Q: What surface does this antibody Fv cover on its target, the bacterial molybdopterin synthase sulfur carrier subunit?

Target: MPRDLSRLCGKPRASRIQSSHRAEVFQNGDMKITVQLFASLRDAVGARELEIEAPESATPFQIAERLALQFPKLAPHLPSISFAVDGEFVPADVSLQQVKELALLPPVSGG

Starting Fv: VH: QVQLQQSRAELARPGASVKMSCKASGYTSTYLEIQWVKQRPGQALEWIGYIEINTGDTKNNQKFKDKATLTADKSSSTAYMQLSSLTSDDSAVYYCARYIRSSEYWGQGTTLTVSS VL: DIVLTQSPAILSVTPGDSVSLSCRASQSVSAFLHWYQQRSHESPRLLITYATARASGIPSRFSGNGSGTDFTLNINSVETEDFGMYFCQQRVNTPYTFGGGTKLEIK

Co-folded model of the target and the binder:
């Protein structure tokens, strides 16, 4: 029997229909992450959020770098992007492990 | 404050194998991707591959697929590269490096001399 | 494999001169092009990342431009410590290939 049909076949099926807000950035990914994009980063991608699948070992910077391959206007921002999880800034090079949402923000200084 | 410390210079005979190391220190990350680069005297840099120390995941340049084997020891934060079936073309300086967006850390290089 | 062609191979200049080094890719690398400096007997040092951004601690006399296939490293008013080799590298697809290098030498 499929696990929880409300999650796989019925309940979360809206996420399968929102393909315009989904990016295929990793070849093999076990972790579903919603990437939230702000300000100039939102403009560069043309979306306020994207759903991706990523390996458990993925870092915030790896995610941003892979997105920049699909959305080239994001590439110039890569050196300065800030990352947040649950409203708290996180290092660019720490594996996200079981993170559901990741925010990509322009540099925080300068207000 | 990230440092990459490479093993000392090696002298080897043709047909032998050598294994060199790259020890990472001064970091708190759970992700540590170490890249390996070859440079023959007076020549360009050649990318060999990378290994993620914590998972053992590798990506290898096909040119070096049968020459270089990348491994890691998570507990010591050390990446290893074994070069097999050595020839004089393998005489080079071998670097390890870690890239962090706008910073990059390079080891000091390990010189390999293959001499008959 | 993506081939990076650097020109010129050798650039002879006097300190104070301004120079431009070229890197051309065999196919688009987007902005995933990085520049390195290597002084004699030293490890490579990252100068420019993502085509245009200076790496941490790099003097403002270094700048990069370009996107896609054509990239330039500029050195405004060359200083004596700038002599050495300069390499470009693409990191869009593995293998992350390097260019053949440009040697910047004192005239």

A: It covers a helical patch, including Phe61, Glu65, Leu69, Pro76 and Pro79, and a loop from Ala92 to Ser95. Every structure and binding outcome here comes from prediction, not measurement. Antibody residues are marked HC or LC for heavy or light chain and numbered sequentially along each; unmarked residues are the target's.

Q: What comes of mutating LC alanine 31 to proline, LC phenylalanine 32 to tyrosine and LC tyrosine 50 to phenylalanine?

A: This step is predicted to weaken binding greatly, leaving no reliable pose. LC Phe32 originally rests against Glu65, Ala68 and Leu69, while LC Tyr50 hydrogen-bonds to Glu65. Losing that tyrosine's hydroxyl may matter, but the mutations cannot be separated.

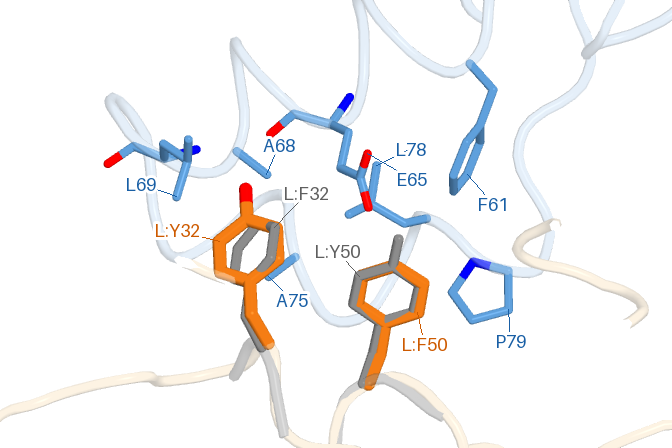
LC phenylalanine 32 to tyrosine and LC tyrosine 50 to phenylalanine, overlaid on the earlier pose near Phe61, Glu65 and Leu69, with old side chains gray, new ones orange and target residues blue. Here and below, any dashes link polar atoms that lie close in one sampled model; the text follows the consensus of the predictions, so the two can differ.

Q: And LC alanine 53 to valine?

A: It is expected to enhance affinity and becomes the running best. Alanine contacts Pro79, whereas valine also reaches Pro76, although LC Val92 eases off Leu69. The extra methyl groups probably suit the nonpolar proline rings.

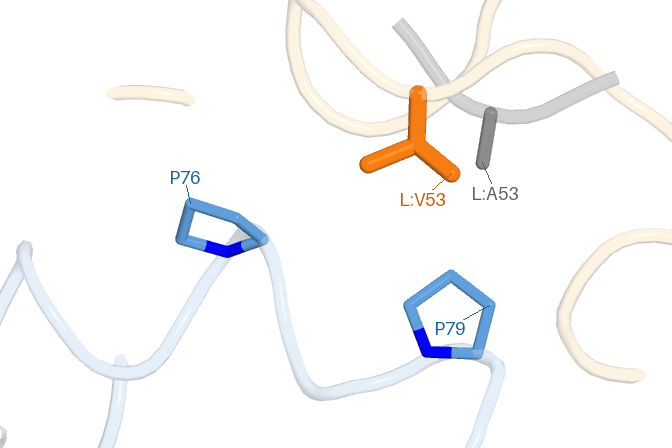
LC alanine 53 to valine, with Pro76 and Pro79.

Q: What about HC tyrosine 31 to lysine, LC serine 30 to valine and LC tyrosine 50 to phenylalanine?

A: The variant underperforms badly in silico and cannot be placed confidently. It gives up the HC Tyr31 ring against Thr59 and Gln62, and again the LC Tyr50 hydroxyl. Either loss could contribute.

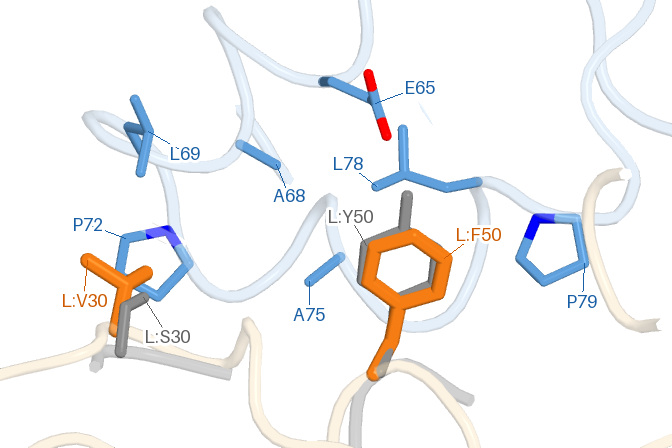
LC tyrosine 50 to phenylalanine and LC serine 30 to valine, with Glu65, Ala68 and Pro72.

Q: HC arginine 101 to phenylalanine, HC serine 102 to leucine and LC serine 30 to isoleucine?

A: These are predicted to destabilize the complex severely, and the new contacts are uncertain. HC Arg101 hydrogen-bonds to the backbone of Pro79 and Ile81, which a phenyl ring cannot do. Leucine might also crowd Pro79, where HC Ser102 sits.

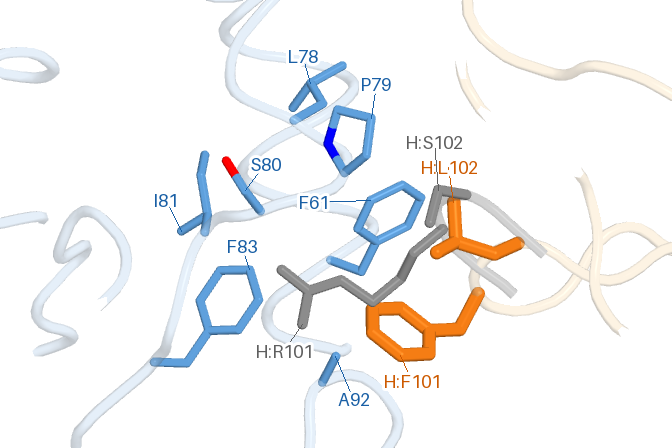
HC arginine 101 to phenylalanine and HC serine 102 to leucine, with Phe61, Pro79 and Ile81.

Q: How do HC serine 29 to lysine, HC arginine 98 to lysine and LC tyrosine 50 to isoleucine fare?

A: Expected affinity falls sharply, and no dependable pose emerges. HC Ser29 bonds to the Asp93 backbone, HC Arg98 forms a salt bridge with Asp93, and LC Tyr50 lies against Phe61, Leu78 and Pro79. Both patches may therefore be disturbed at once.

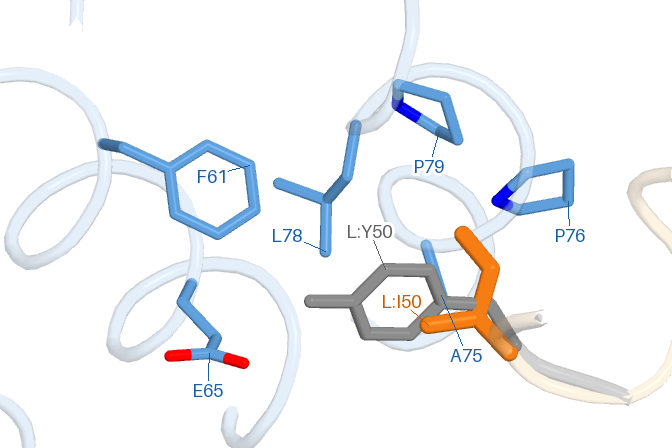
LC tyrosine 50 to isoleucine, overlaid on the earlier pose near Phe61, Glu65 and Pro79.

Q: What does LC phenylalanine 32 to methionine do alone?

A: Predicted binding is essentially unchanged, so the running best stays. Methionine keeps Ala68 and Leu69 but not Glu65. As the pose shifts, HC Ser29 gains a hydrogen bond to Asp93 and HC Thr30 loses one to Ser95. A flexible nonpolar chain apparently can replace this ring.

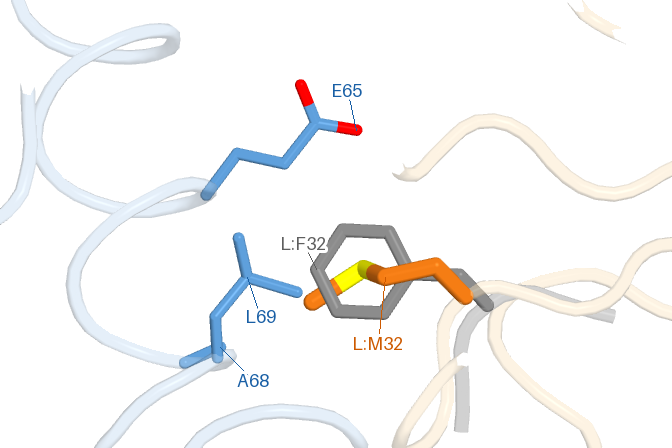
LC phenylalanine 32 to methionine, with Glu65, Ala68 and Leu69.

Q: HC threonine 30 to glycine, LC serine 30 to asparagine and LC tyrosine 50 to arginine?

A: That step is computed to be highly unfavorable, with no trustworthy pose. HC Thr30 bonds to the Ser95 backbone, and glycine may loosen its loop. Arginine could in principle pair with Glu65, but may fit the nonpolar surroundings less well than tyrosine.

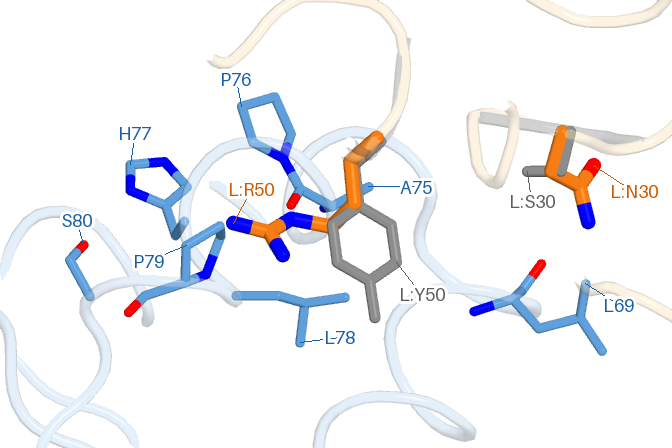
LC tyrosine 50 to arginine and LC serine 30 to asparagine, overlaid on the earlier pose near Leu69, Leu78 and Pro79.

Q: What about HC threonine 30 to aspartate, HC tyrosine 99 to phenylalanine, HC glutamate 104 to methionine and LC alanine 31 to tyrosine?

A: Together they are predicted to strengthen binding, and all four join the running best. LC Tyr31 covers Pro72, Ala75 and Pro76, where alanine only grazes Ala75. HC Asp30 keeps the Ser95 backbone bond and adds contact with Val94. HC Phe99 brushes Glu65, and HC Met104 makes no lasting contact. Asp93 gains packing and a hydrogen bond from HC Tyr27 but loses its salt bridge, and HC Arg101 stops resting on Pro79. The added coverage plausibly outweighs those losses.

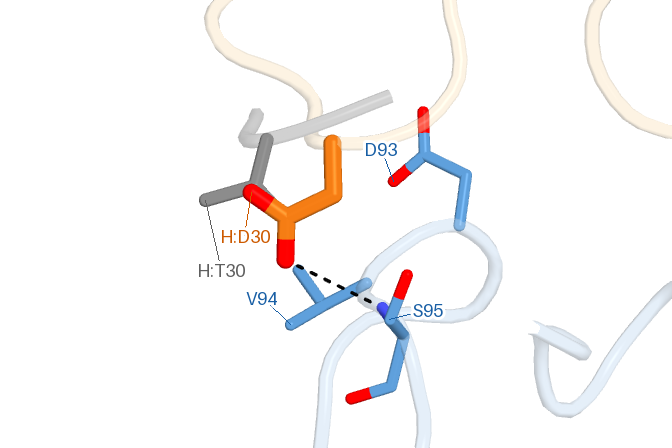
HC threonine 30 to aspartate, with Asp93, Val94 and Ser95.

Q: HC arginine 101 to lysine, LC tyrosine 31 to methionine and LC phenylalanine 32 to tyrosine?

A: They are expected to reduce affinity greatly, and the pose is unresolved. The step removes the ring over Pro72 and Pro76, adds a hydroxyl near nonpolar Leu69, and replaces the arginine bonded to Ile81. None can be singled out.

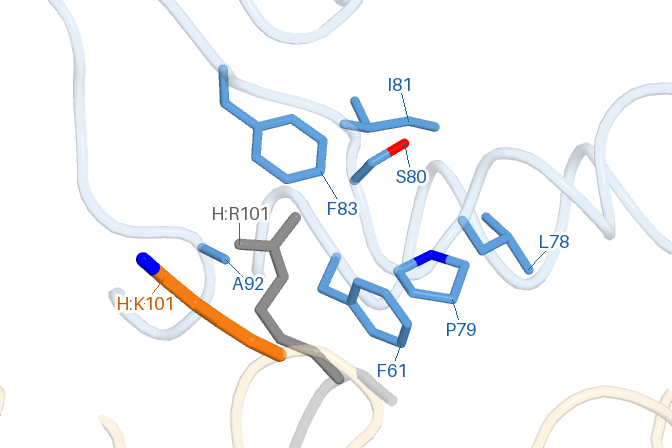
HC arginine 101 to lysine, with Phe61, Ile81 and Ala92.

Q: And LC phenylalanine 32 to leucine, LC threonine 52 to glycine and LC valine 92 to leucine?

A: Predicted binding is far weaker, without a credible pose. LC Thr52 and LC Val92 only skim Pro76 and Leu69 respectively, so the more engaged LC Phe32 is a plausible, unproven source of the loss.

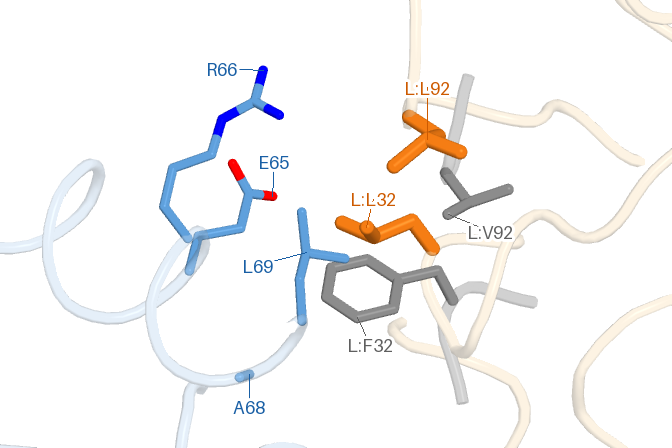
LC phenylalanine 32 to leucine and LC valine 92 to leucine, with Glu65, Ala68 and Leu69.

Q: HC tyrosine 31 to glutamate, HC serine 102 to glutamate, LC phenylalanine 32 to leucine and LC asparagine 93 to valine?

A: This combination underperforms by a wide margin in silico, and its placement is unclear. Rings contacting Gln62 and Leu69 disappear, and two new negative charges may be unwelcome on a surface bearing Glu65 and Asp93.

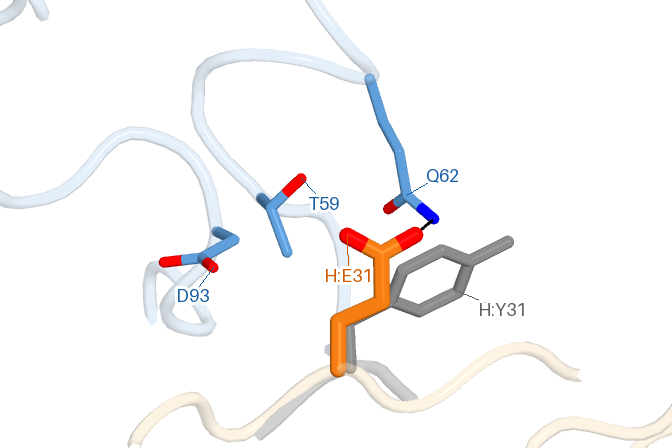
HC tyrosine 31 to glutamate, with Thr59, Gln62 and Asp93.

Q: What does LC tyrosine 31 to isoleucine do?

A: It is predicted to destabilize the complex greatly. Isoleucine retains Ala75 but misses Pro72 and Pro76. The pose moves, separating LC Tyr50 from Pro79 and LC Val53 from Pro76, though the HC Arg98 salt bridge returns. This single mutation suggests that the broad ring helps seat its neighbors too.

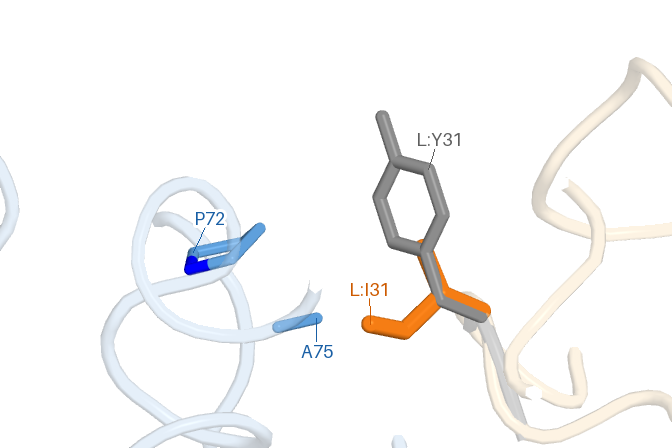
LC tyrosine 31 to isoleucine near Pro72 and Ala75, with the old binder overlaid on the new pose.

Q: HC threonine 55 to serine, HC arginine 101 to lysine and LC threonine 52 to valine?

A: This variant outperforms the running best in silico and replaces it. In a shifted pose, LC Val52 settles against Pro76, plausibly because a methyl replaces threonine's hydroxyl, and HC Ser29 leans on Asp93. HC Lys101 keeps Ala92 but loses Phe61 and the Ile81 bond, so arginine appears dispensable here. HC position 55 has no steady contact either way.

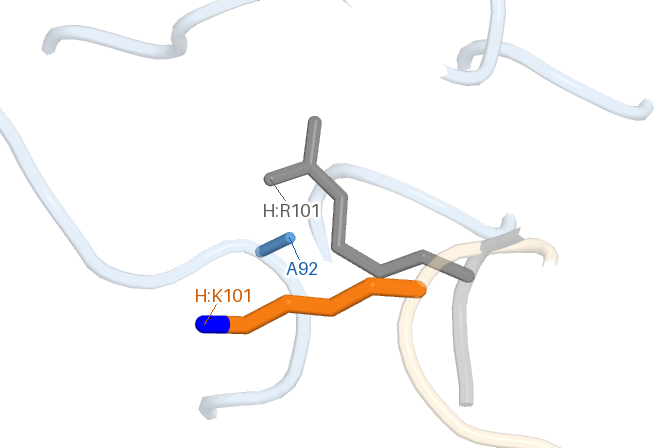
HC arginine 101 to lysine near Ala92, with the old binder overlaid on the new pose.

Q: How about HC aspartate 30 to threonine, LC tyrosine 31 to leucine and LC asparagine 93 to aspartate?

A: They are expected to reduce affinity. HC Thr30 keeps the Ser95 bond but loses Val94 and a backbone-to-backbone bond with Asp93. LC Leu31 meets the same residues as tyrosine, and LC position 93 loses a faint touch on Ser6. HC Ser29 and HC Tyr31 gain hydrogen bonds as the pose moves, apparently without compensating.

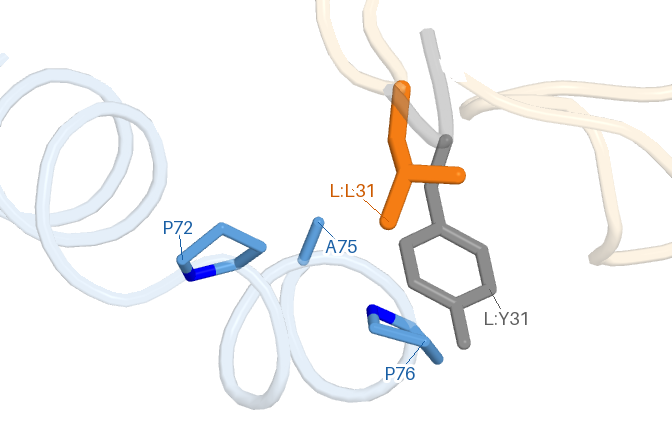
LC tyrosine 31 to leucine, with Pro72, Ala75 and Pro76.

Q: HC serine 55 to threonine, HC methionine 104 to aspartate, LC serine 30 to glycine and LC valine 92 to serine?

A: The step is computed to be unfavorable. These positions touch the target lightly at most, so their own contacts explain little. The cause may be a pose shift that costs HC Tyr27 and HC Asp30 their bonds to Asp93, despite new bonds from HC Ser29 and HC Tyr31.

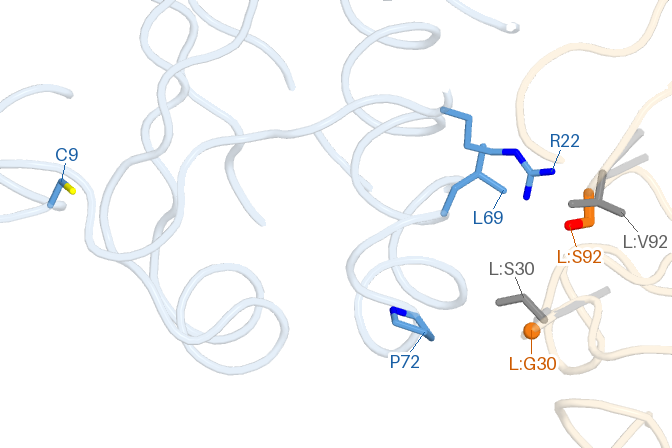
LC valine 92 to serine and LC serine 30 to glycine, with Leu69 and Pro72.

Q: And HC tyrosine 31 to asparagine, HC serine 102 to arginine and LC phenylalanine 32 to leucine?

A: Binding is predicted to weaken drastically, with no convincing pose. HC Tyr31 is only lightly engaged in the running best, so crowding Pro79 with arginine or losing the LC Phe32 ring may matter more.

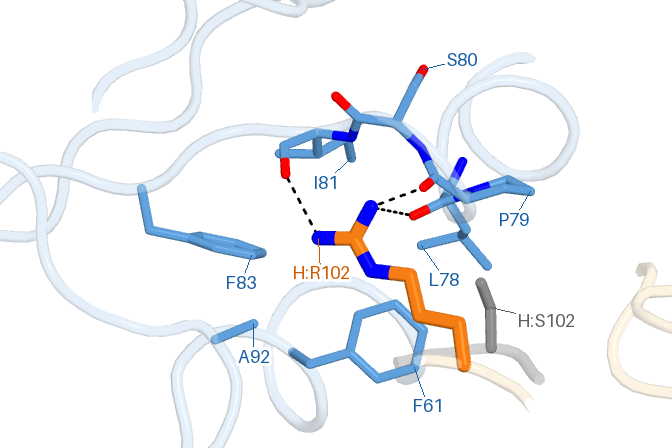
HC serine 102 to arginine, with Phe61, Pro79 and Ile81.

Q: What about HC isoleucine 100 to leucine?

A: It performs about equally in silico and is not carried forward. Leucine presses against Asp93, which isoleucine only grazes. The pose adjusts, bringing HC Tyr31 onto Thr59 but breaking the backbone bond between HC Asp30 and Asp93, perhaps an even trade.

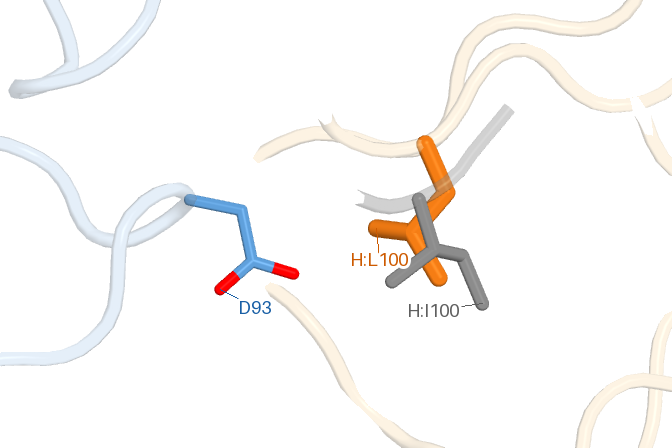
HC isoleucine 100 to leucine, with Asp93.

Q: HC aspartate 30 to serine, LC phenylalanine 32 to leucine and LC valine 53 to proline?

A: These are computed to be strongly unfavorable. HC Ser30 keeps Ser95 but loses Asp93 and Val94, and LC Leu32 loses Ala68. In the altered pose, LC Pro53, LC Tyr31 and LC Val52 all lack packing against Pro76, and LC Tyr50 leaves Pro79. Both patches seem to loosen.

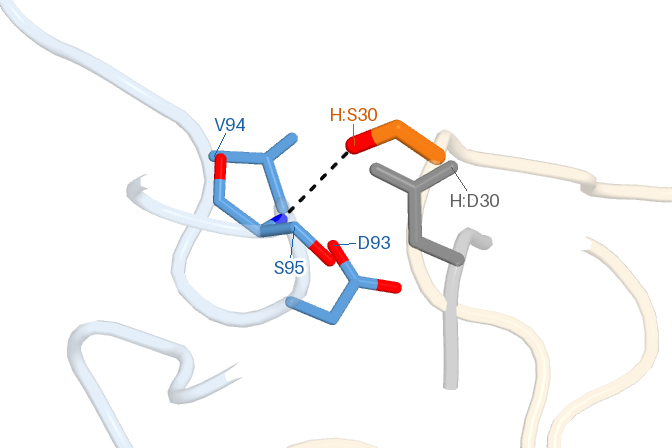
HC aspartate 30 to serine, with Asp93, Val94 and Ser95.

Q: Which design is best overall?

A: The running best, which far outperforms the start in silico and has a confidently predicted interface. It carries HC Asp30, HC Ser55, HC Phe99, HC Lys101, HC Met104, LC Tyr31, LC Val52 and LC Val53.

Final Fv: VH: QVQLQQSRAELARPGASVKMSCKASGYTSDYLEIQWVKQRPGQALEWIGYIEINSGDTKNNQKFKDKATLTADKSSSTAYMQLSSLTSDDSAVYYCARFIKSSMYWGQGTTLTVSS VL: DIVLTQSPAILSVTPGDSVSLSCRASQSVSYFLHWYQQRSHESPRLLITYAVVRASGIPSRFSGNGSGTDFTLNINSVETEDFGMYFCQQRVNTPYTFGGGTKLEIK

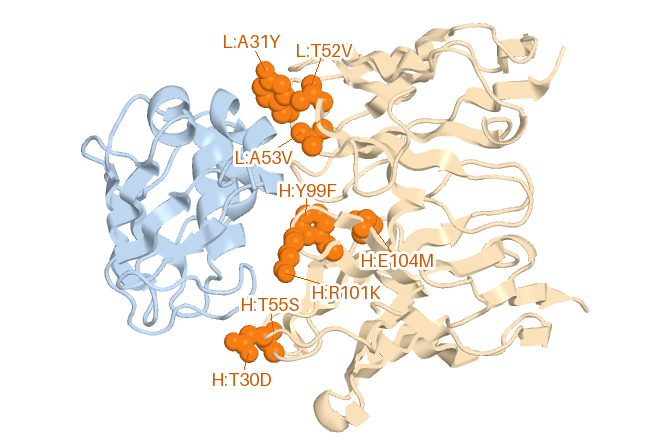
The whole final complex, with the target pale blue, the binder pale orange and side chains that differ from the start as orange spheres.

Q: What does this target want from a binder?

A: The predictions favor nonpolar coverage of its helical prolines: a broad ring at LC 31 over Pro72, Ala75 and Pro76, and valine at LC 53 across Pro76 and Pro79. Single mutations support both, whereas LC Val52 is supported only in combination. LC Tyr50 supplies packing plus a hydrogen bond to Glu65, and LC 32 accepts phenylalanine or methionine against Ala68 and Leu69. On the loop, the favored design has hydrogen-bonding HC Tyr27 and HC Asp30 along Asp93 to Ser95, small HC Ser29 beside Asp93, and HC Lys101 on Ala92.

The predictions disfavor isoleucine at LC 31. They also disfavor every variant that replaces LC Tyr50 or HC Tyr31, enlarges HC Ser102, or puts leucine or tyrosine at LC 32, although those mutations always come with others, so their individual costs remain uncertain.